Scientist: The target is a thioredoxin from Marinifilaceae. Where does the nanobody sit on it?

Colleague: On a patch of strands and neighbouring loops, with a little helix. Every structure and binding effect here is computed, and none of these binders has been made or assayed.

Scientist: The target sequence is: MKRPAILLLLSLIIGNISAQNQTKEDSRIKMNILYGQITLDAFDMDICSPWYTPEHDSYLPDTTILKELREQNLTDISILLIIGSWCHDSHREVPRFIKILEEINFPFDQLNMNALDSGKSSPDFDAKANKVTNVPTAVIYRNSKEIGRIIESPKKTLEKDLLLIISKN

The starting nanobody is: EVQLVESGGGLVQPGGSLTLSCAASGSIFSNYAMAWYRQAPGKKRELVAGINTDGGTSYMDSVKGRFTISRDNAKNSVYLQMNSLRAEDTAVYYCAASIVSPYVPYYWGQGTLVTVSS

Folding the sequences together gives this model.
Amino acid sequence: MKRPAILLLLSLIIGNISAQNQTKEDSRIKMNILYGQITLDAFDMDICSPWYTPEHDSYLPDTTILKELREQNLTDISILLIIGSWCHDSHREVPRFIKILEEINFPFDQLNMNALDSGKSSPDFDAKANKVTNVPTAVIYRNSKEIGRIIESPKKTLEKDLLLIISKN
Amino acid sequence: EVQLVESGGGLVQPGGSLTLSCAASGSIFSNYAMAWYRQAPGKKRELVAGINTDGGTSYMDSVKGRFTISRDNAKNSVYLQMNSLRAEDTAVYYCAASIVSPYVPYYWGQGTLVTVSS
């Protein structure tokens, strides 16, 4: 009686995890890409780590801006990050953005990510309905209400643009 | 991880009322926006009602004044009170959860059928 109940509980939990970090071959560009919901673990995959790890490790965010970001109340901030694993702008900005979030101790259970194919579609995110036309796009929310976006590349730096969005709202 | 289970669907006559419930498991409720979606045969799934983490609500136009979304954080539950039901409200109703917005669902329940018929 002990083991069957444990197995049933484990299979329920495991079933939901398998829907994340999927890949497909993008027929337009003939590359394997991330497609749909992703977690940070996706960036360790072979299709991501060659562009992710060097950029993440080499980026040096402005430490004054990081200090100001740490002083913000981040508990009600959530972030939707839309990426294209095929996209050079995403290869540059996504690792930098994640590094900034790490440096400010952003609660990563408040980060959702989705990967689009080269046609800007996803199996589980409606980019058109959410007015996402470019990747990467970071959408910043406070209490489930959008307060700002960083689209493709920052106007100043990622950390400065993020600080402006969070501090004004 | 979030698991969502809907209940309360069934057959109801026009003008009647029904309460849908959604039980959530995991560390869900205070960090998640919640929503009810519905899908009628041959139609796209559509947002019916949303409730933000701060309790703010939104409704599709056709249900305003008839439907009320609410949440009970102590019970990890979300409810949809449906009054003055019409035949066009017939659909499978889905509970959905999102860390960001009711408009960006990430987790879904299995659905519960509501039939409004004489």

Numbering is sequential along each chain, with no antibody scheme. Does p.Gly56Asp, in the binder's CDR2, improve affinity?

Colleague: Yes, predicted affinity improves greatly, and this mutant becomes the working design. Neither glycine nor aspartate holds a steady target contact here. Binder Tyr106 trades its backbone hydrogen bond to target Gln37 for a side-chain one, and binder Val100 leaves target Asn112. These shifts don't explain so large a gain.

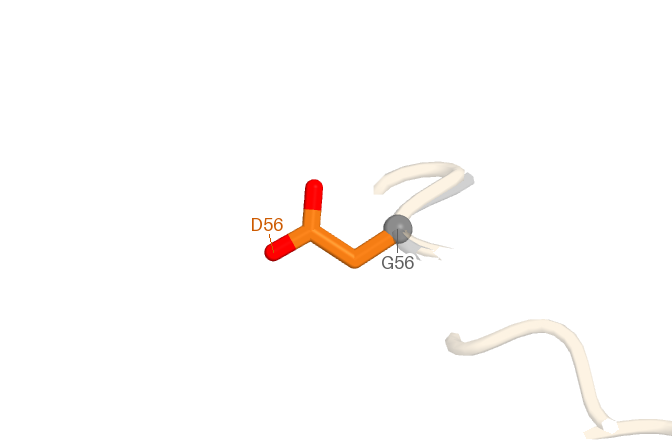
Close-up of p.Gly56Asp, with the old residue gray and the new one orange; target residues, blue in close-ups, are too distant to appear. In every panel, a dashed line is a polar contact in that particular model; some don't hold up in repeat predictions, and the text doesn't count them.

Scientist: Is p.Tyr103Gly+p.Tyr106Lys, in CDR3, likely to hurt the interaction?

Colleague: Yes, it is predicted to hurt badly, so neither swap is kept. Position 103 only grazes target Asn130 either way. Tyr106 hydrogen-bonds to target Gln20 and Gln37 and rests against Gln37 and Asn112, whereas lysine hardly engages that surface. Binder Thr53 also loses its hydrogen bonds, though Val100 gains contacts. The two swaps' effects can't be separated.

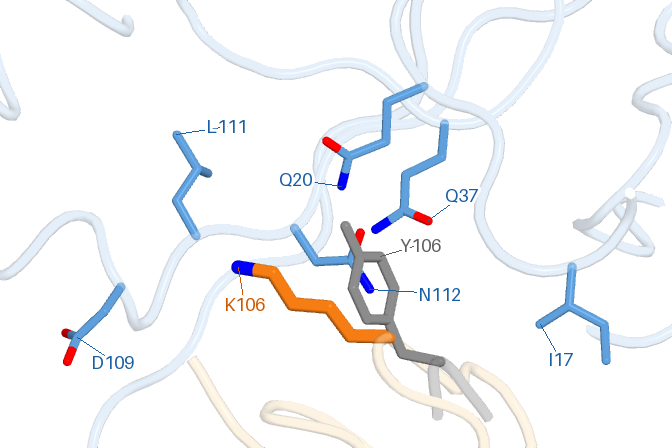
Close-up of p.Tyr106Lys, with target residues including Gln20, Gln37, Leu111 and Asn112.

Scientist: With p.Thr53His, in CDR2, does the binder become less sticky?

Colleague: Yes, far less sticky in the prediction, so threonine stays. It hydrogen-bonds to target Asn143 and, through its backbone, to Ser144. The mutant can't be placed reliably on the target; perhaps a rigid ring fits poorly against that loop.

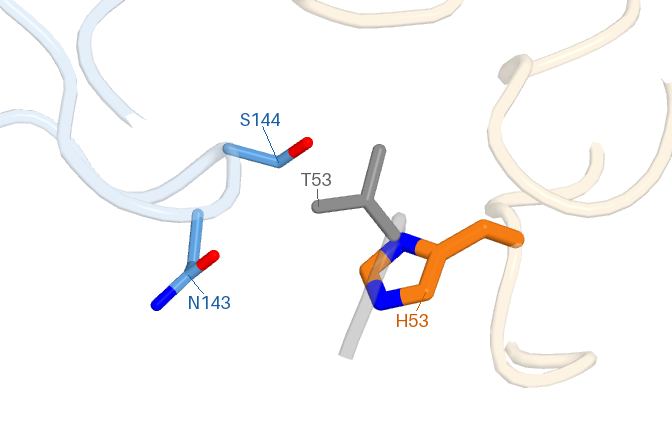
Close-up of p.Thr53His beside target Asn143 and Ser144.

Scientist: Is the CDR1 mutant p.Ala33His a stronger binder than the working design?

Colleague: No, it is predicted to be much weaker, and is set aside. Ala33 just brushes target Ser144, and histidine yields no trustworthy complex. There may be room only for a small side chain.

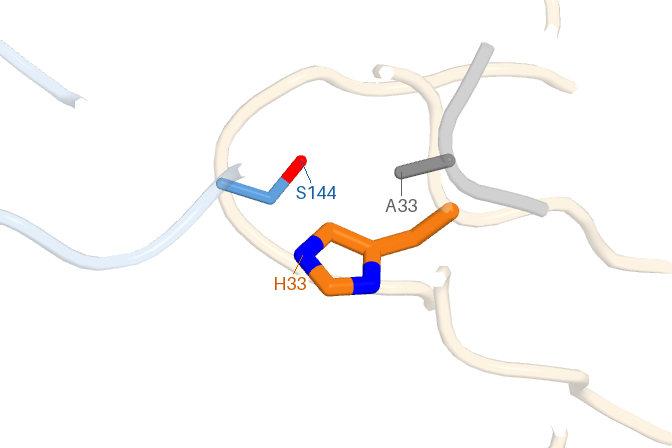
Close-up of p.Ala33His beside target Ser144.

Scientist: What would you anticipate from p.Val100Leu+p.Tyr107Arg, both in CDR3?

Colleague: A steep decline in predicted binding, so the working design stands. Val100 nestles against target Ser78, Leu80 and Tyr141, while Tyr107 has no lasting contact. The mutant's placement is uncertain. Leucine could crowd the strands, or arginine could disturb the binder's loop.

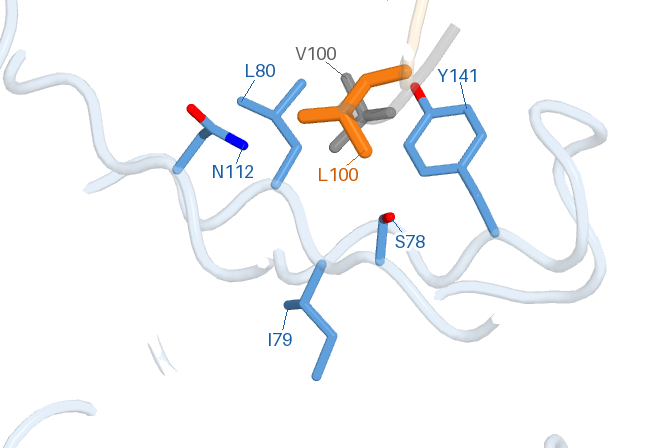
Close-up of p.Val100Leu among target Ser78, Ile79, Leu80, Asn112 and Tyr141.

Scientist: Does p.Ile99Arg+p.Tyr103Trp, in the same loop, improve affinity?

Colleague: No, computed affinity drops sharply, and both are left out. Ile99 makes a backbone hydrogen bond to target Ser78, and Tyr103 skims target Asn130. No dependable arrangement emerges for the mutant. Added bulk or charge may unseat the loop, but neither swap can be singled out.

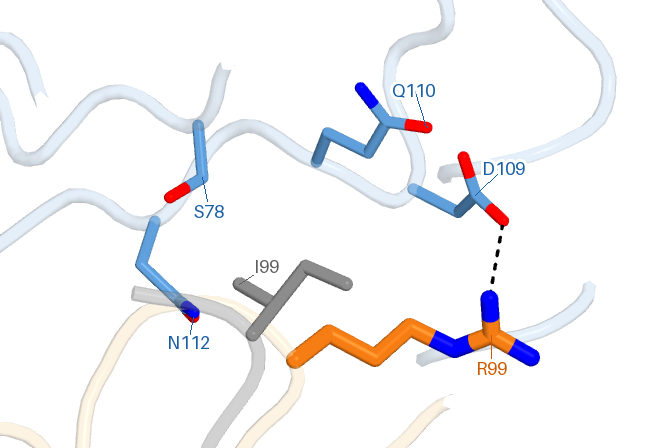
Close-up of p.Ile99Arg with target Ser78, Asp109, Gln110 and Asn112.

Scientist: Is p.Asp54Ser, in CDR2, likely to hurt?

Colleague: Yes, the predicted harm is large, so aspartate remains. It lies against target Asn143, while the serine mutant has no convincing fit. Serine may lack the reach or negative charge that suits this target loop.

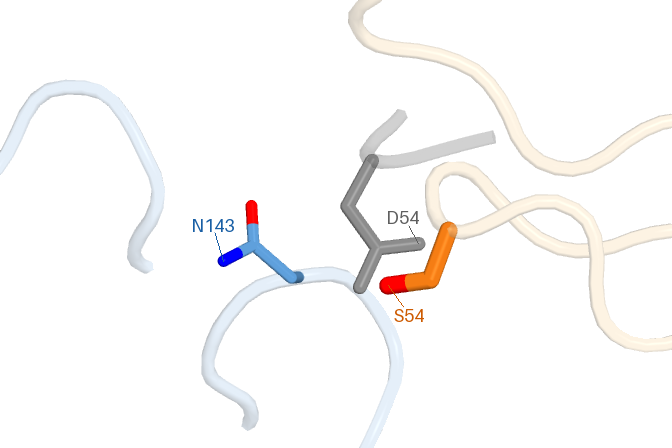
Close-up of p.Asp54Ser beside target Asn143.

Scientist: With p.Tyr106Gln, in CDR3, does the binder become less sticky?

Colleague: No, it is predicted to be far stickier, and Gln106 joins Asp56 in the working design. Glutamine gives up tyrosine's contacts with target Gln20 and Gln37 but still leans on Asn112, and binder Val100 gains contact with target Ile79. A slimmer, neutral side chain may let CDR3 settle better. Tyrosine's hydrogen bonds appear dispensable, so their loss alone is unlikely to explain the earlier mutant containing Lys106.

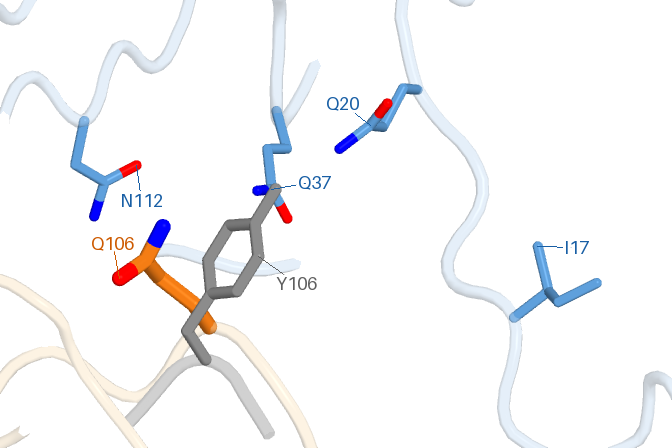
Close-up of p.Tyr106Gln with target Ile17, Gln20, Gln37 and Asn112.

Scientist: Is the CDR3 mutant p.Val100Gln+p.Val104Leu stronger than that working design?

Colleague: No, its modelled binding is far weaker, so both valines stay. Val100 sits against target Ser78, Ile79, Leu80 and Tyr141, and Val104 against target Leu80 and Phe125. The mutant has no reliable placement. Polar glutamine may suit this largely hydrophobic patch poorly, and leucine may be the wrong shape.

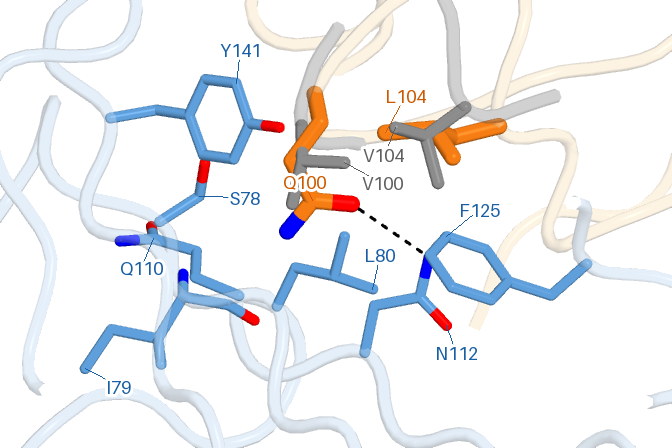
Close-up of p.Val100Gln+p.Val104Leu, with target residues including Ile79, Leu80, Phe125 and Tyr141.

Scientist: What would you expect from p.Val100Trp?

Colleague: A large predicted decline, so it isn't adopted. Tryptophan loses target Leu80 but reaches Gln110, Leu111 and Asn112, and hydrogen-bonds to the backbones of Ile79 and Gln110. The binder shifts, and although new hydrogen bonds form to target Asn143 and Ser144, CDR2 loses its original contacts there. The big ring seems to gain local contact at the expense of the overall fit.

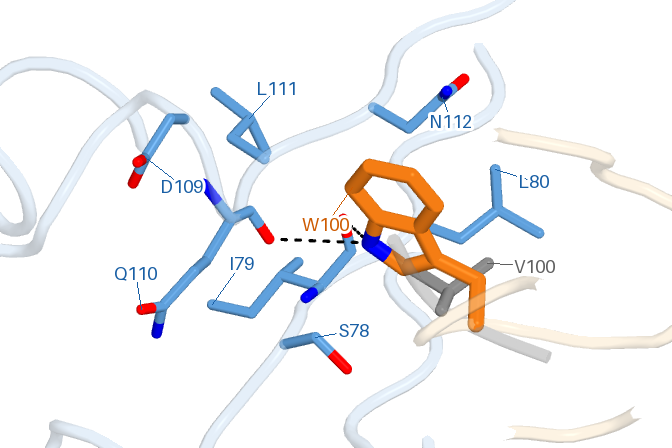
Close-up of p.Val100Trp, with target residues including Ile79, Leu80, Gln110 and Asn112.

Scientist: Does p.Pro105Lys, in CDR3, improve affinity?

Colleague: No, predicted affinity falls steeply, and proline is retained. It only brushes target Asp124, and the mutant's position is unresolved, so contacts explain little. Proline's rigid backbone may hold the loop in shape.

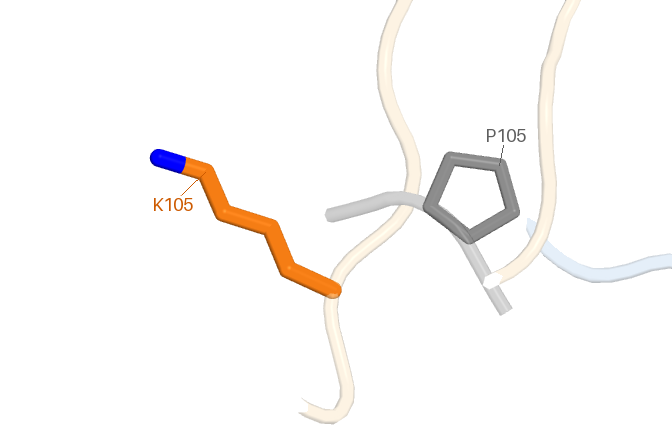
Close-up of p.Pro105Lys, with no target residue near enough to draw.

Scientist: Is p.Asn31Arg+p.Tyr103Leu, spanning CDR1 and CDR3, likely to hurt?

Colleague: No, it is predicted to help, and both swaps enter the working design. Asn31 scarcely meets target Gln110, whereas the longer, positive arginine forms a salt bridge with target Asp109. Leu103 makes a backbone hydrogen bond to target Asn130, which tyrosine only grazes. Either swap or both could supply the gain.

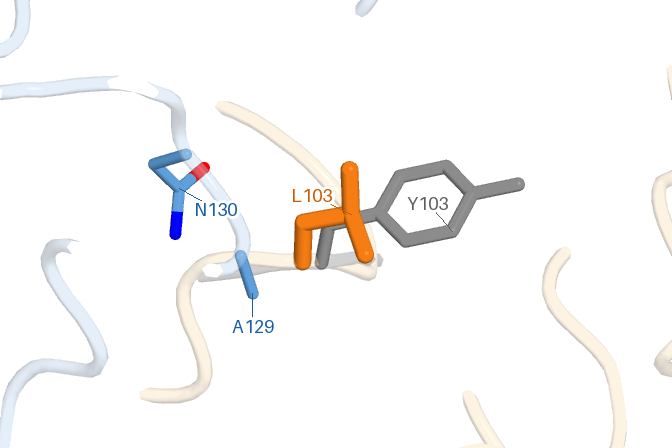
Close-up of p.Tyr103Leu beside target Ala129 and Asn130.

Scientist: With p.Val104Leu alone, does the binder become less sticky?

Colleague: Yes, much less sticky by prediction, so valine stays. Leucine keeps target Phe125 but loses Leu80. Binder Ser101 also parts from target Tyr141, and Leu103 loses its bond to target Asn130, although Arg31 gains contact with target Gln110. The longer side chain probably displaces its neighbours, and could by itself account for the earlier decline alongside Gln100.

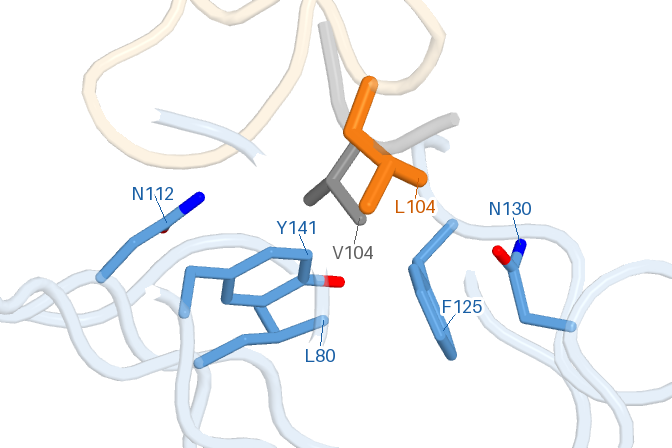
Close-up of p.Val104Leu among target Leu80, Asn112, Phe125, Asn130 and Tyr141.

Scientist: Is p.Arg31Ile+p.Val100Phe a stronger binder than the working design?

Colleague: No, it is computed to be far weaker, and is dropped. Isoleucine can't form the salt bridge to target Asp109. Phenylalanine keeps valine's partners and adds target Asn112, but the binder shifts, and its Asp54, Ser101 and Gln106 lose their packing despite new contacts from Thr53 and Ile99. That resembles the tryptophan mutant, though the lost charge may matter too.

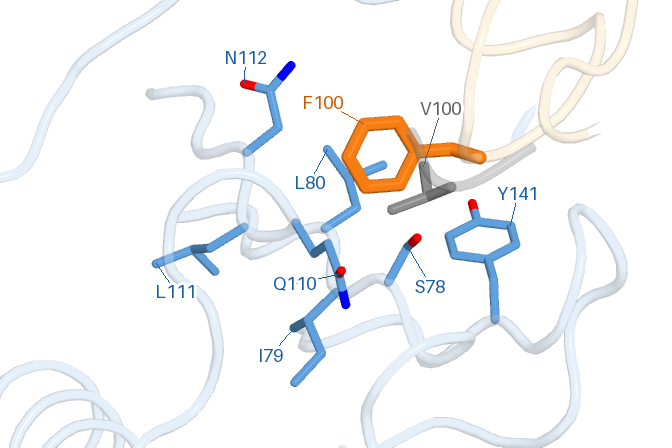
Close-up of p.Val100Phe, with target residues including Ser78, Leu80, Asn112 and Tyr141.

Scientist: What outcome would you anticipate for p.Thr53Gln+p.Asp54Gln, in CDR2?

Colleague: A decline in predicted binding, so neither is carried forward. Both glutamines rest against target Asn143, and Gln53 bonds to target Ser144 through its side chain where threonine uses its backbone. However, Asp54 and Asp56 of the working design both form salt bridges with target Lys145, and these disappear. New hydrogen bonds nearby apparently don't make up for that charge pairing.

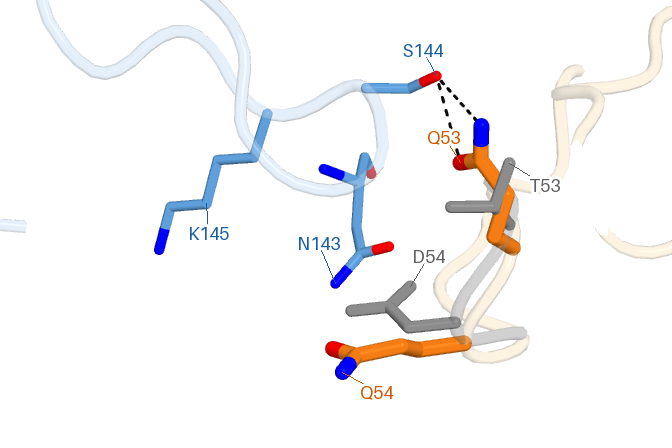
Close-up of p.Thr53Gln+p.Asp54Gln with target Asn143, Ser144 and Lys145.

Scientist: Does p.Ser101Ala, in CDR3, improve affinity?

Colleague: No, predicted affinity drops, so serine stays. Both residues lie against target Tyr141. Elsewhere, binder Arg31 exchanges its salt bridge with target Asp109 for a hydrogen bond to Gln110. Removing the hydroxyl may act indirectly, since the local contacts don't explain the loss.

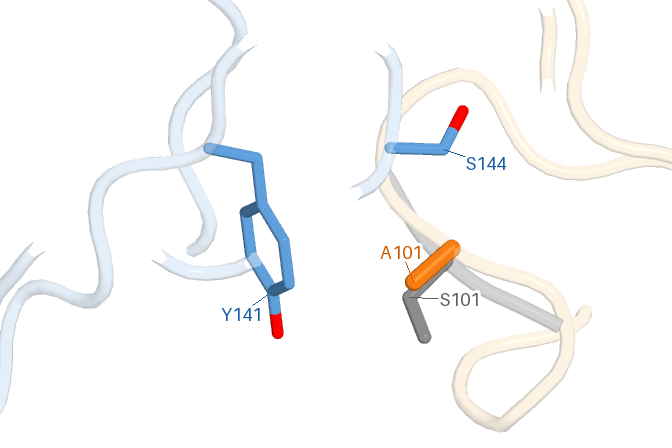
Close-up of p.Ser101Ala beside target Tyr141 and Ser144.

Scientist: Which design comes out best overall?

Colleague: The one carrying p.Asn31Arg+p.Gly56Asp+p.Tyr103Leu+p.Tyr106Gln. It is predicted to bind far better than the start, and its interface is modelled with confidence.

Its sequence is: EVQLVESGGGLVQPGGSLTLSCAASGSIFSRYAMAWYRQAPGKKRELVAGINTDGDTSYMDSVKGRFTISRDNAKNSVYLQMNSLRAEDTAVYYCAASIVSPLVPQYWGQGTLVTVSS

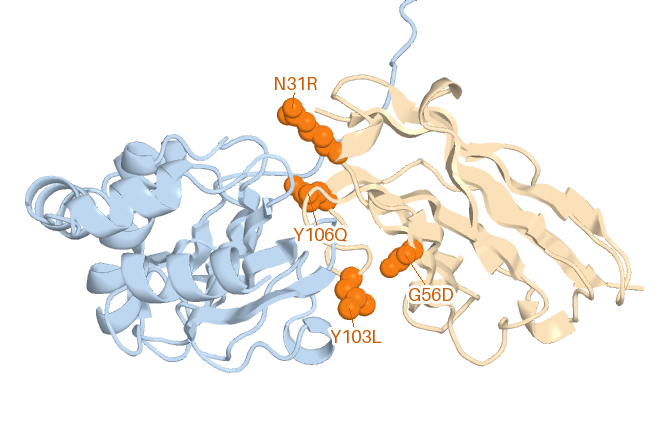
The whole final complex, with the target pale blue, the binder pale orange and the side chains that differ from the start as orange spheres.

Scientist: So what does this target want from a binder?

Colleague: The predictions favor a compact CDR3, with valines at 100 and 104 against the target's hydrophobic patch of Ile79, Leu80, Phe125 and Tyr141. Around them, they favor serine at 101, neutral glutamine at 106, and backbone hydrogen bonds from Ile99 and Leu103 to target Ser78 and Asn130.

They also favor complementary charges: aspartates at 54 and 56 facing target Lys145, and probably arginine at 31 facing target Asp109, though its benefit is never isolated. Binder Asn52 and Thr53 hold the target loop at Ser144.

They argue against enlarging either valine, putting histidine at 33 or 53, replacing Pro105 with lysine, or removing the charge at 54. Extra contacts at one position are not expected to pay off when they unseat the rest of the interface.